# A minibinder at the sheet edge of a universal stress protein

Let's begin with the surface the binder covers. Our target, a universal stress protein from Paraburkholderia, presents the edge of a beta sheet, lined with hydrophobic side chains. On one side lies an arginine-rich loop; on the other, a helix and the start of the chain. Every structure and binding change we discuss is computed, not measured.

Here is the target: MYRTILVAIDGSSSSRLALREAVRLAASTQGIVHAIHVVDHAPVFAYTDLDPVELVDAMRKSGRVLLADAEQACAAAHVTCHVELVEPATLSDDVASIVQRYAEQVHADLVVLGTHGRRGVRRLMLGSVAERFLRCSNCAVLLMRDDDSQERTPRD

And here is the starting minibinder, 88 residues long: QSVWYRLNVPEDPNEPIIFEAFFSDPDGDEFALLVIRQYPGEPPKFTEEAGEEVIRLMKSRFPEYMTEEAIAEFRAMWAKAIEAVKAQ

Structure prediction before any mutation:
């Protein structure tokens, strides 16, 4: 039963869609939403022209704003919500492994992910996180593209 | 619009049974994918009751795709997944 739903949010339009869908599904199942934001440090340390401590702190602040928005969306739908800012535990952690580990910890039975897609591409264009997660995940996964083709009805 | 399903029952008993539902818009572009995996030794995910819950999930989010024909096709493929789990 799809009552413990995990969504990873990153501020993209596809992740905002994924959050809305997770909340909608949890409302219909009387379930709960875990919304997480992963602070991915690896790109920061690859680009050493900037102060990495200040950049990581800014990433954390931005992530907490995203999580506050997720809490508000859950509250508006009367959905129980748990939000968490998650960071790599080791240098070899990647976003997909972090999401998978979190899903296992909370016993998620559905993970909702957004994808990076463009209209006119027949297959879903998976980001590296989604692609890797699909290969190793052992819970149900719903992938969503932000696509307005469902609203291609006549303009009148 | 279309929804179609794929079931992968691996010959290797250490590999998962994988059920997929693909949703495509009228232009034929995929916009959603639901993936369910059953690893050996896990509690059964492919049961008749679980299949009806998946139908409810898909009808809730994609009602225009879940025609009587699409539901019948889902149940047929889901039944094969149930039998695959029993065979393990």

The binder lays its third strand along that edge, with Phe31, Leu33 and Val35 pairing backbone to backbone with the target's Arg145, Leu143 and Val141. The binder loop just before this strand meets the target around Arg122, while the binder's helix covers target residues Met1, Tyr2, Glu21, Arg24 and Leu25. Each design is made from, and compared with, the best so far, which we call the parent.

## The pairing strand and the loop before it

Predicted binding strength for the Glu30→Pro, Ala32→Ser design is far lower than for the parent. Glu30 hydrogen-bonds to the backbone of the target's Arg122 and Leu124, while Ala32 just grazes target residues Leu124, Leu143 and Met144. With both replaced, the binder cannot be placed reliably. Proline lacks an amide hydrogen and serine adds polarity to a greasy spot, so either could be responsible.

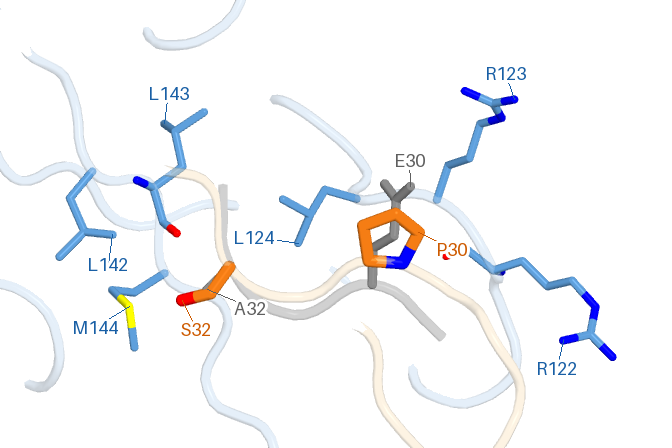
Glu30→Pro and Ala32→Ser overlaid on the parent's pose, with old side chains gray, new ones orange, and target residues, including Arg122, Leu124 and Leu143, blue. These views use one predicted model apiece and draw its polar contacts as dashes; only those that persist from model to model count as bonds in the text.

The Ala32→Ile design shows greatly reduced predicted binding. Alanine's methyl group only brushes the target's Leu124, Leu143 and Met144, which might suggest room to grow. Yet isoleucine yields no trustworthy complex, so perhaps the space is too shallow for it.

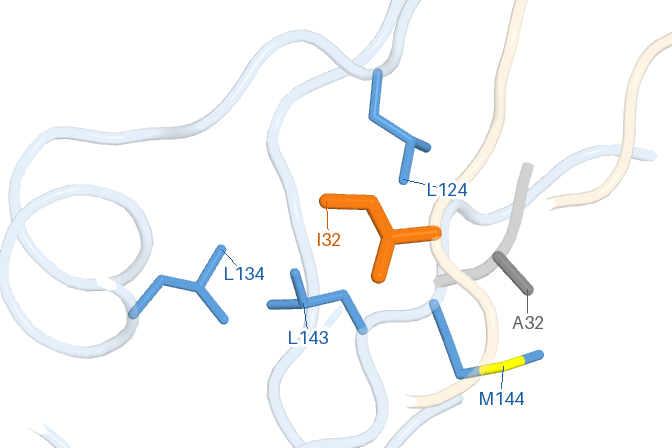
Ala32→Ile overlaid on the parent's pose, beside target Leu124, Leu143 and Met144.

Introducing Ile36→Val into the binder sharply lowers its predicted affinity. Ile36 rests against the target's Ala140; with valine, the binding arrangement becomes uncertain. The difference is a single carbon, which may be needed to reach so small a partner.

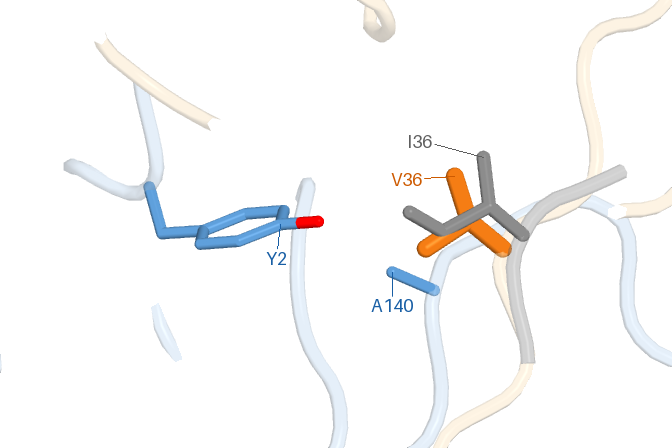
Ile36→Val near target Tyr2 and Ala140.

If the binder is given Leu34→Tyr and Ile36→Met, it is expected to bind far worse. The original strand residues sit against the target's Leu142 and Ala140, respectively, and the variant has no dependable placement. A bulky phenol and a flexible methionine may fit this face poorly, but we cannot separate their effects.

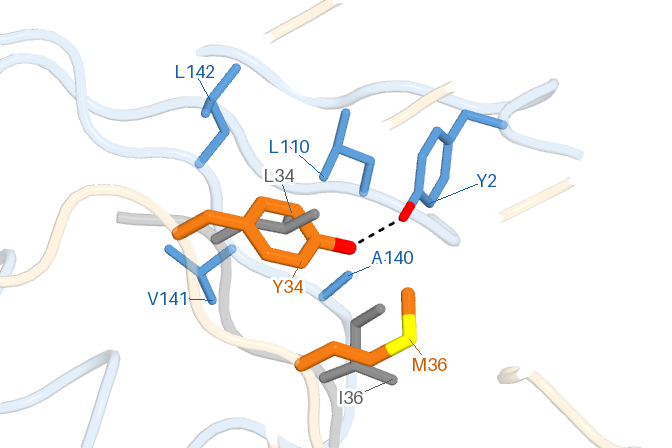
Leu34→Tyr and Ile36→Met with target Leu110, Ala140 and Leu142.

Swap in Leu34→Met and Arg37→Glu, and the design ends up a much weaker binder in the prediction. In the parent, Leu34 contacts the target's Leu142, and Arg37 hydrogen-bonds to the backbone of target Leu134 and Ser137. No convincing complex emerges afterward. Glutamate cannot donate hydrogen bonds to backbone carbonyls, a plausible cause, although methionine may contribute. The starting design is still our parent.

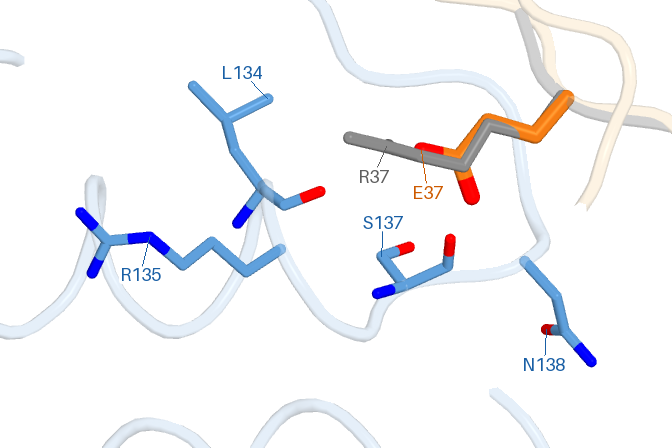
Arg37→Glu overlaid on the parent's pose, near target Leu134, Arg135 and Ser137.

## The target's amino terminus and sheet edge

Provided Glu53→Asp is present, the binder's hold on the target is predicted to tighten. Glu53, on the binder's helix, leans against the target's Met1. Aspartate keeps that contact, hydrogen-bonds to the Met1 backbone and also touches Tyr2, so the shorter side chain seems to position the same charge better. Elsewhere, binder Asp27 loses its salt bridge to target Arg119, and binder Asp29 and Tyr39 lose their packing against Val121 and Asn138. Even so, this design becomes the parent.

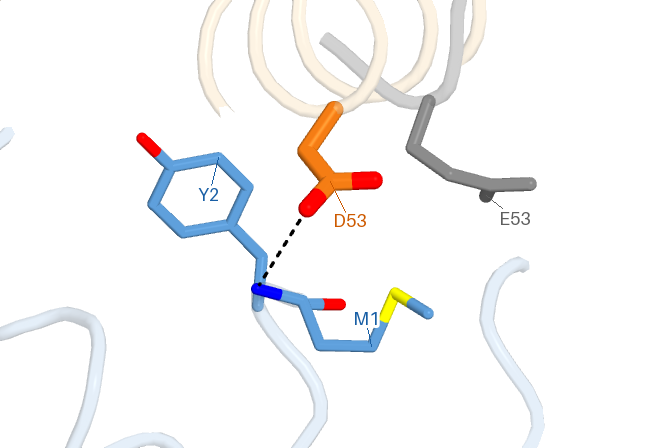
Glu53→Asp beside target Met1 and Tyr2.

Computed binding strength for the Leu33→Met, Val35→Leu design seems lower than for the parent. Both strand positions keep their backbone pairing. Met33 touches the target's Leu134 as well as Leu143, but position 35 loses its own contact with Leu134. Valine, branched near the backbone and well suited to strands, may fit better, though neither substitution is tested alone.

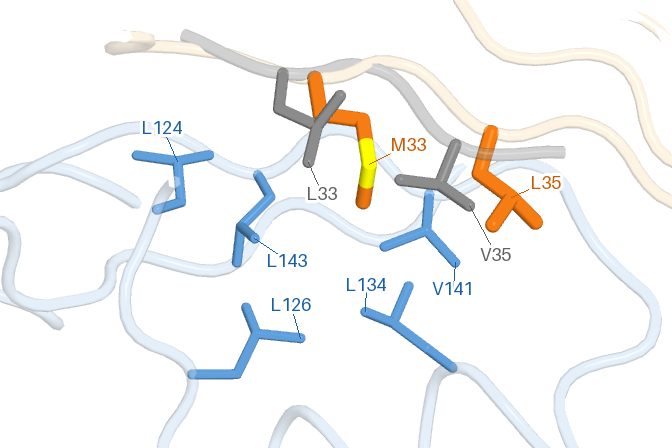
Leu33→Met and Val35→Leu with target Leu134, Val141 and Leu143.

The Phe31→Val design shows improved predicted binding. At the start of the strand, valine keeps both the backbone pairing and the packing that phenylalanine has with the target's Arg145. Next door, binder Glu30 gains packing against target Leu124. Perhaps removing the large ring lets the loop settle closer. We carry Val31 forward alongside Asp53.

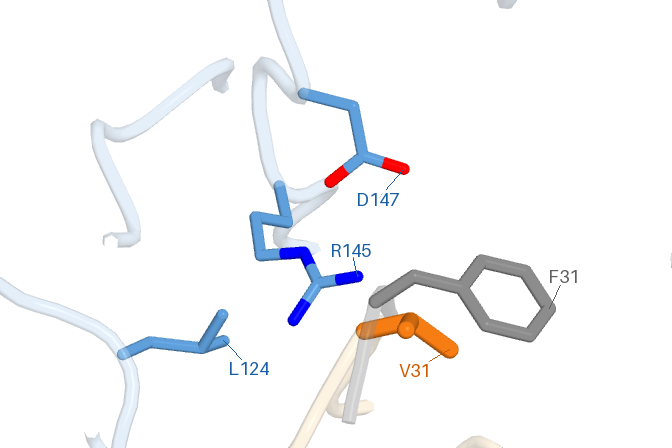
Phe31→Val near target Leu124, Arg145 and Asp147.

Introducing Ala32→Leu into this new parent greatly lowers its computed affinity. Alanine's light contact with the target's Leu124, Leu143 and Met144 gives way to an unresolved binding arrangement. Leucine and isoleucine branch differently but fare alike, which points toward size as the difficulty.

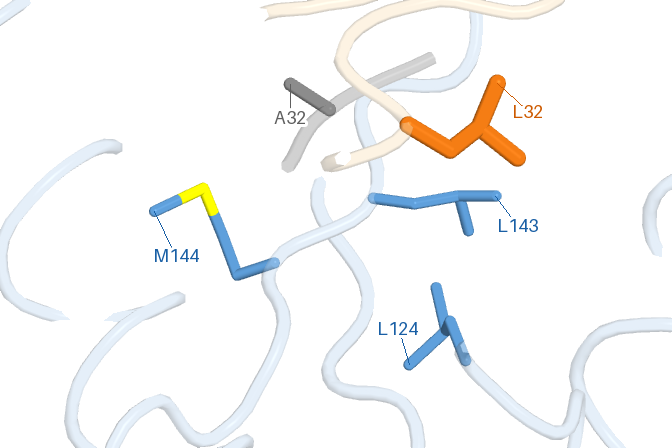
Ala32→Leu among target Leu124, Leu143 and Met144.

## The helix tip and the flanking loops

If the binder is given Arg61→Trp, the prediction is that it binds far worse. Arg61, at the end of the binder's helix, forms a salt bridge with the target's Glu21, though it also lies near the positive Arg24. With tryptophan, we have no reliable view of the interface. Its broad, rigid rings may be too much for this site.

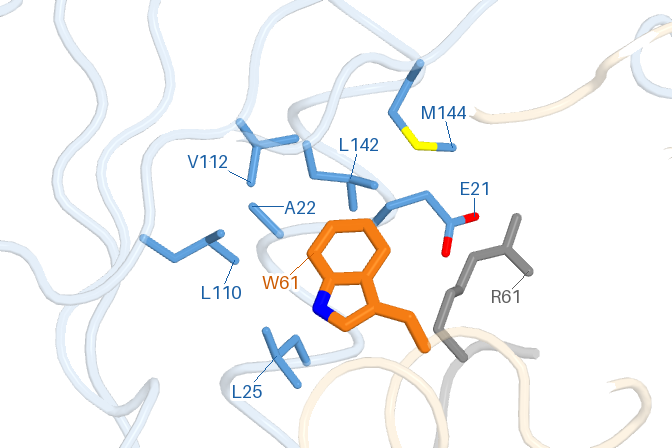
Arg61→Trp with target Glu21, Leu25, Leu142 and Met144.

Swap in Asp29→Asn, and the design is predicted to bind much like the parent. In the binder's loop, Asp29 touches the target's Gly120 and hydrogen-bonds to its backbone. Asparagine merely skims target Val121, Arg122 and Arg145. Apparently neither that bond nor the negative charge matters much here. The parent stays, with Asp29.

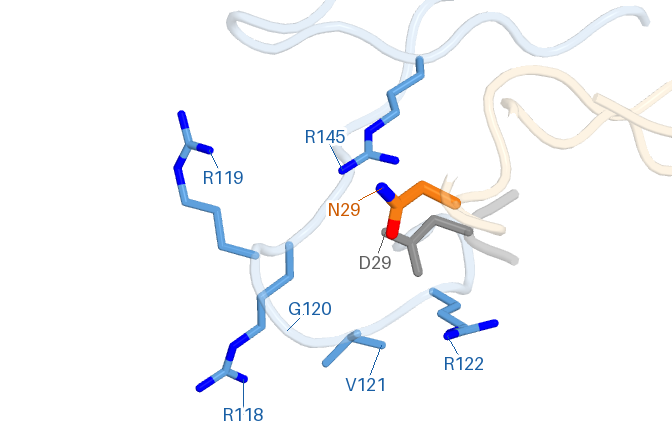
Asp29→Asn near target Gly120, Val121, Arg122 and Arg145.

With Phe62→Glu present, the binder's modelled hold loosens greatly. Phe62, just beyond the helix, lies against the target's Leu142 and Met144, whereas the glutamate variant finds no convincing position. Burying a carboxylate against nonpolar side chains means stripping away its water with little in return, which probably contributes to the loss.

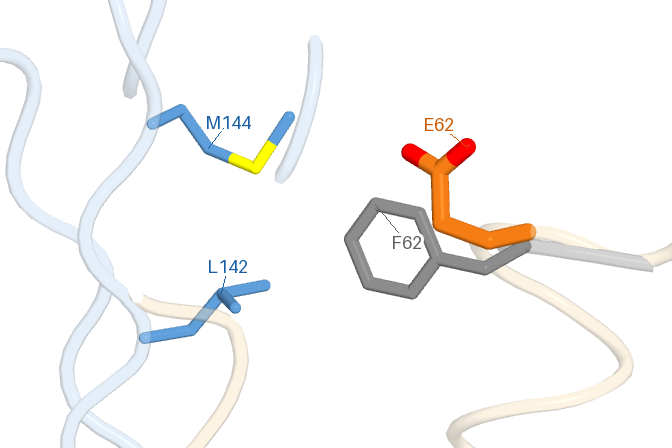
Phe62→Glu overlaid on the parent's pose, against target Leu142 and Met144.

## The strand and its neighbors on either side

Predicted binding strength for the Ile36→Leu design is far below the parent's. Isoleucine's contact is with the target's Ala140, and leucine leaves the whole placement in doubt. These side chains are the same size, so, taken with the valine result, this suggests that both reach and branching matter.

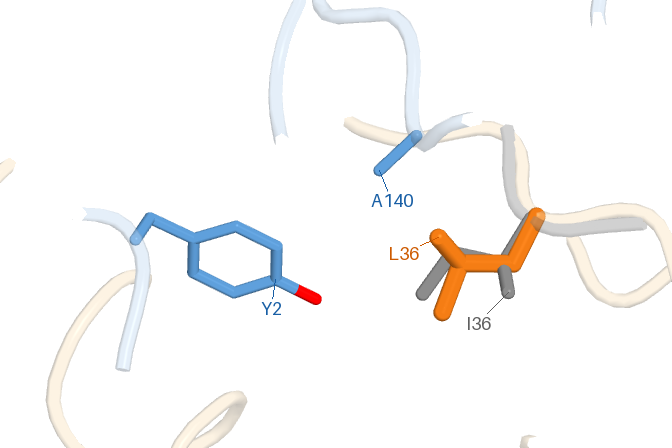
Ile36→Leu overlaid on the parent's pose, near target Tyr2 and Ala140.

The Glu30→Arg, Leu33→Gln design shows essentially unchanged predicted binding. Like glutamate, Arg30 lies along the target's Arg122, Arg123 and Leu124. It hydrogen-bonds to the Arg122 backbone, although the backbone pairing there and the bond to Leu124 are gone. Gln33 preserves leucine's pairing and packing with target Leu143. Unless opposing effects cancel, both positions tolerate quite different chemistry. Neither substitution is carried forward.

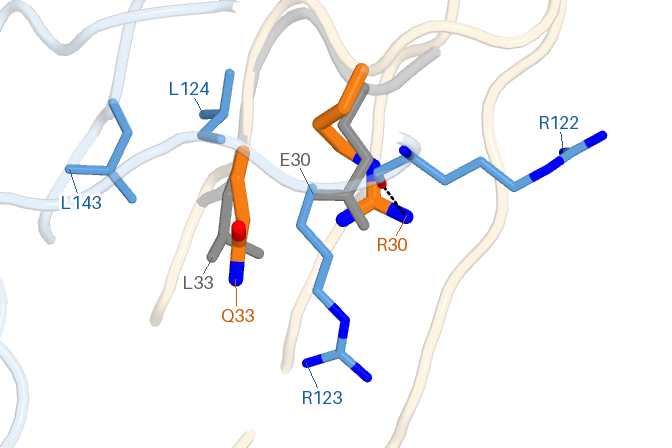
Glu30→Arg and Leu33→Gln with target Arg122, Arg123, Leu124 and Leu143.

Introducing Arg61→Tyr steeply lowers the binder's expected affinity. Tyrosine cannot reproduce arginine's salt bridge to the target's Glu21, and the resulting complex is too uncertain to read. As with tryptophan, a stiff aromatic side chain may be hard to accommodate beside the target's helix.

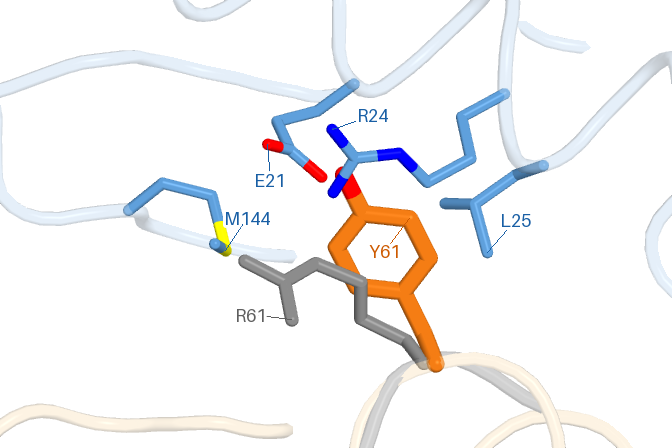
Arg61→Tyr overlaid on the parent's pose, beside target Glu21, Arg24 and Leu25.

If the binder is given Gly28→Tyr and Leu34→Ile, it is predicted to bind much worse. In the loop, Gly28 grazes the target's Arg122, while tyrosine finds no lasting partner. On the strand, Ile34 still meets target Leu142. Binder Glu30 loses its packing with Leu124, and binder Lys45 gains packing with Asn138. These modest shifts do not explain so large a drop; the loop may need glycine's flexibility, or the strand leucine's shape.

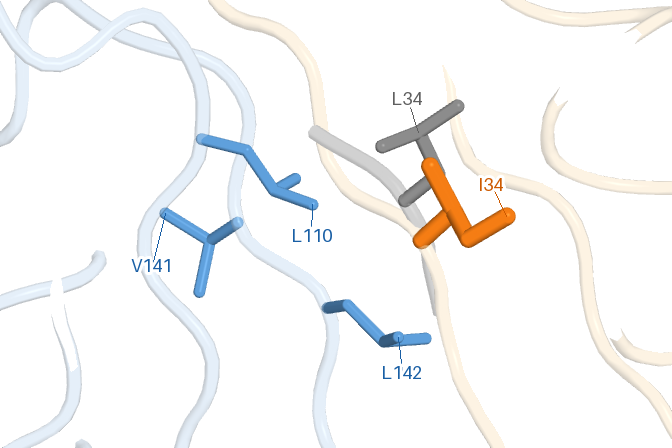
Leu34→Ile near target Leu110, Val141 and Leu142.

Swap in Arg37→Lys and Arg61→Leu, and we end up with a stronger predicted binder, which becomes the parent. Lys37 gives up arginine's packing against the target's Leu134 and Arg135, but hydrogen-bonds to the backbone of Ser137 as well as Leu134. Leu61 loses the salt bridge to target Glu21, removes a positive charge near target Arg24, and bonds to that arginine through its own backbone.

Elsewhere, binder Asp25 loses its salt bridge to target Arg145 and sits near the like-charged Asp147, and Val31 loses its packing against Arg145. Better hydrogen bonding or reduced repulsion may outweigh these costs, but we cannot credit either substitution alone. Since the Glu21 salt bridge is dispensable here, shape looks the likelier problem for the aromatics at position 61.

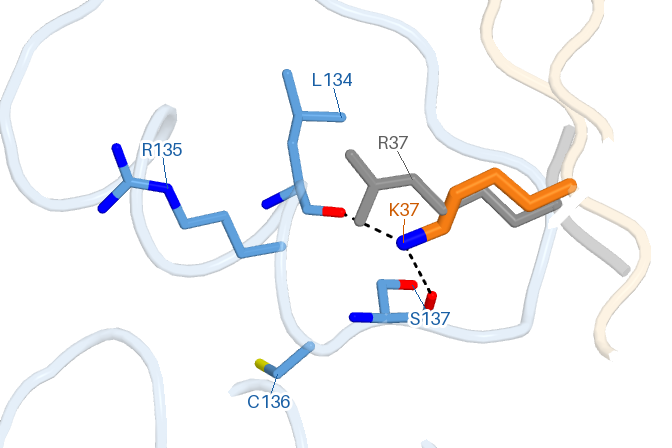
Arg37→Lys beside target Leu134, Arg135, Cys136 and Ser137.

## The whole interface

The best design overall combines Phe31→Val, Arg37→Lys, Glu53→Asp and Arg61→Leu. It is predicted to bind far better than the start, and its interface is modelled with confidence.

Here is its sequence: QSVWYRLNVPEDPNEPIIFEAFFSDPDGDEVALLVIKQYPGEPPKFTEEAGEDVIRLMKSLFPEYMTEEAIAEFRAMWAKAIEAVKAQ

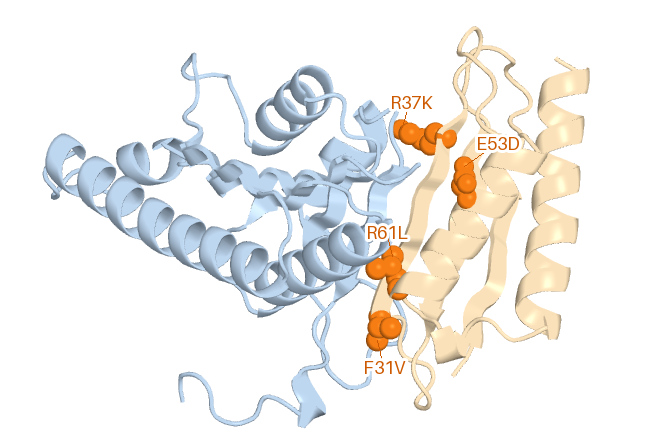
The whole final complex, with the target pale blue, the binder pale orange, and side chains that differ from the start as orange spheres.

So what does this target want? The predictions favor a binder strand that pairs with its sheet edge through positions 31, 33 and 35. Valine suits 31 and 35, while 33 takes leucine and appears to tolerate glutamine. Along the same strand, they favor a small alanine at 32, leucine at 34 against the target's Leu142, and isoleucine at 36, even though its contact with Ala140 is not evident in the best design. Position 37 does best with a positive hydrogen-bond donor that reaches the target's backbone.

On the binder's helix, the predictions favor a short acidic residue at 53 beside the target's Met1, and leucine at 61, at least in company with Lys37. Binder Val54 and Leu57 supply nonpolar cover for the target's Tyr2 and Leu25, and Phe62 does the same for Leu142 and Met144. In the binder's loop, a long side chain at 30 follows the target's Arg122 to Leu124, apparently with either charge.

What the predictions discourage is bulk at 32, reshaping at 36, large aromatics at 61 and a negative charge at 62. Proline at 30, tyrosine at 28, glutamate at 37 and replacements at 34 or 35 are also suspect, though we see them only in pairs of substitutions.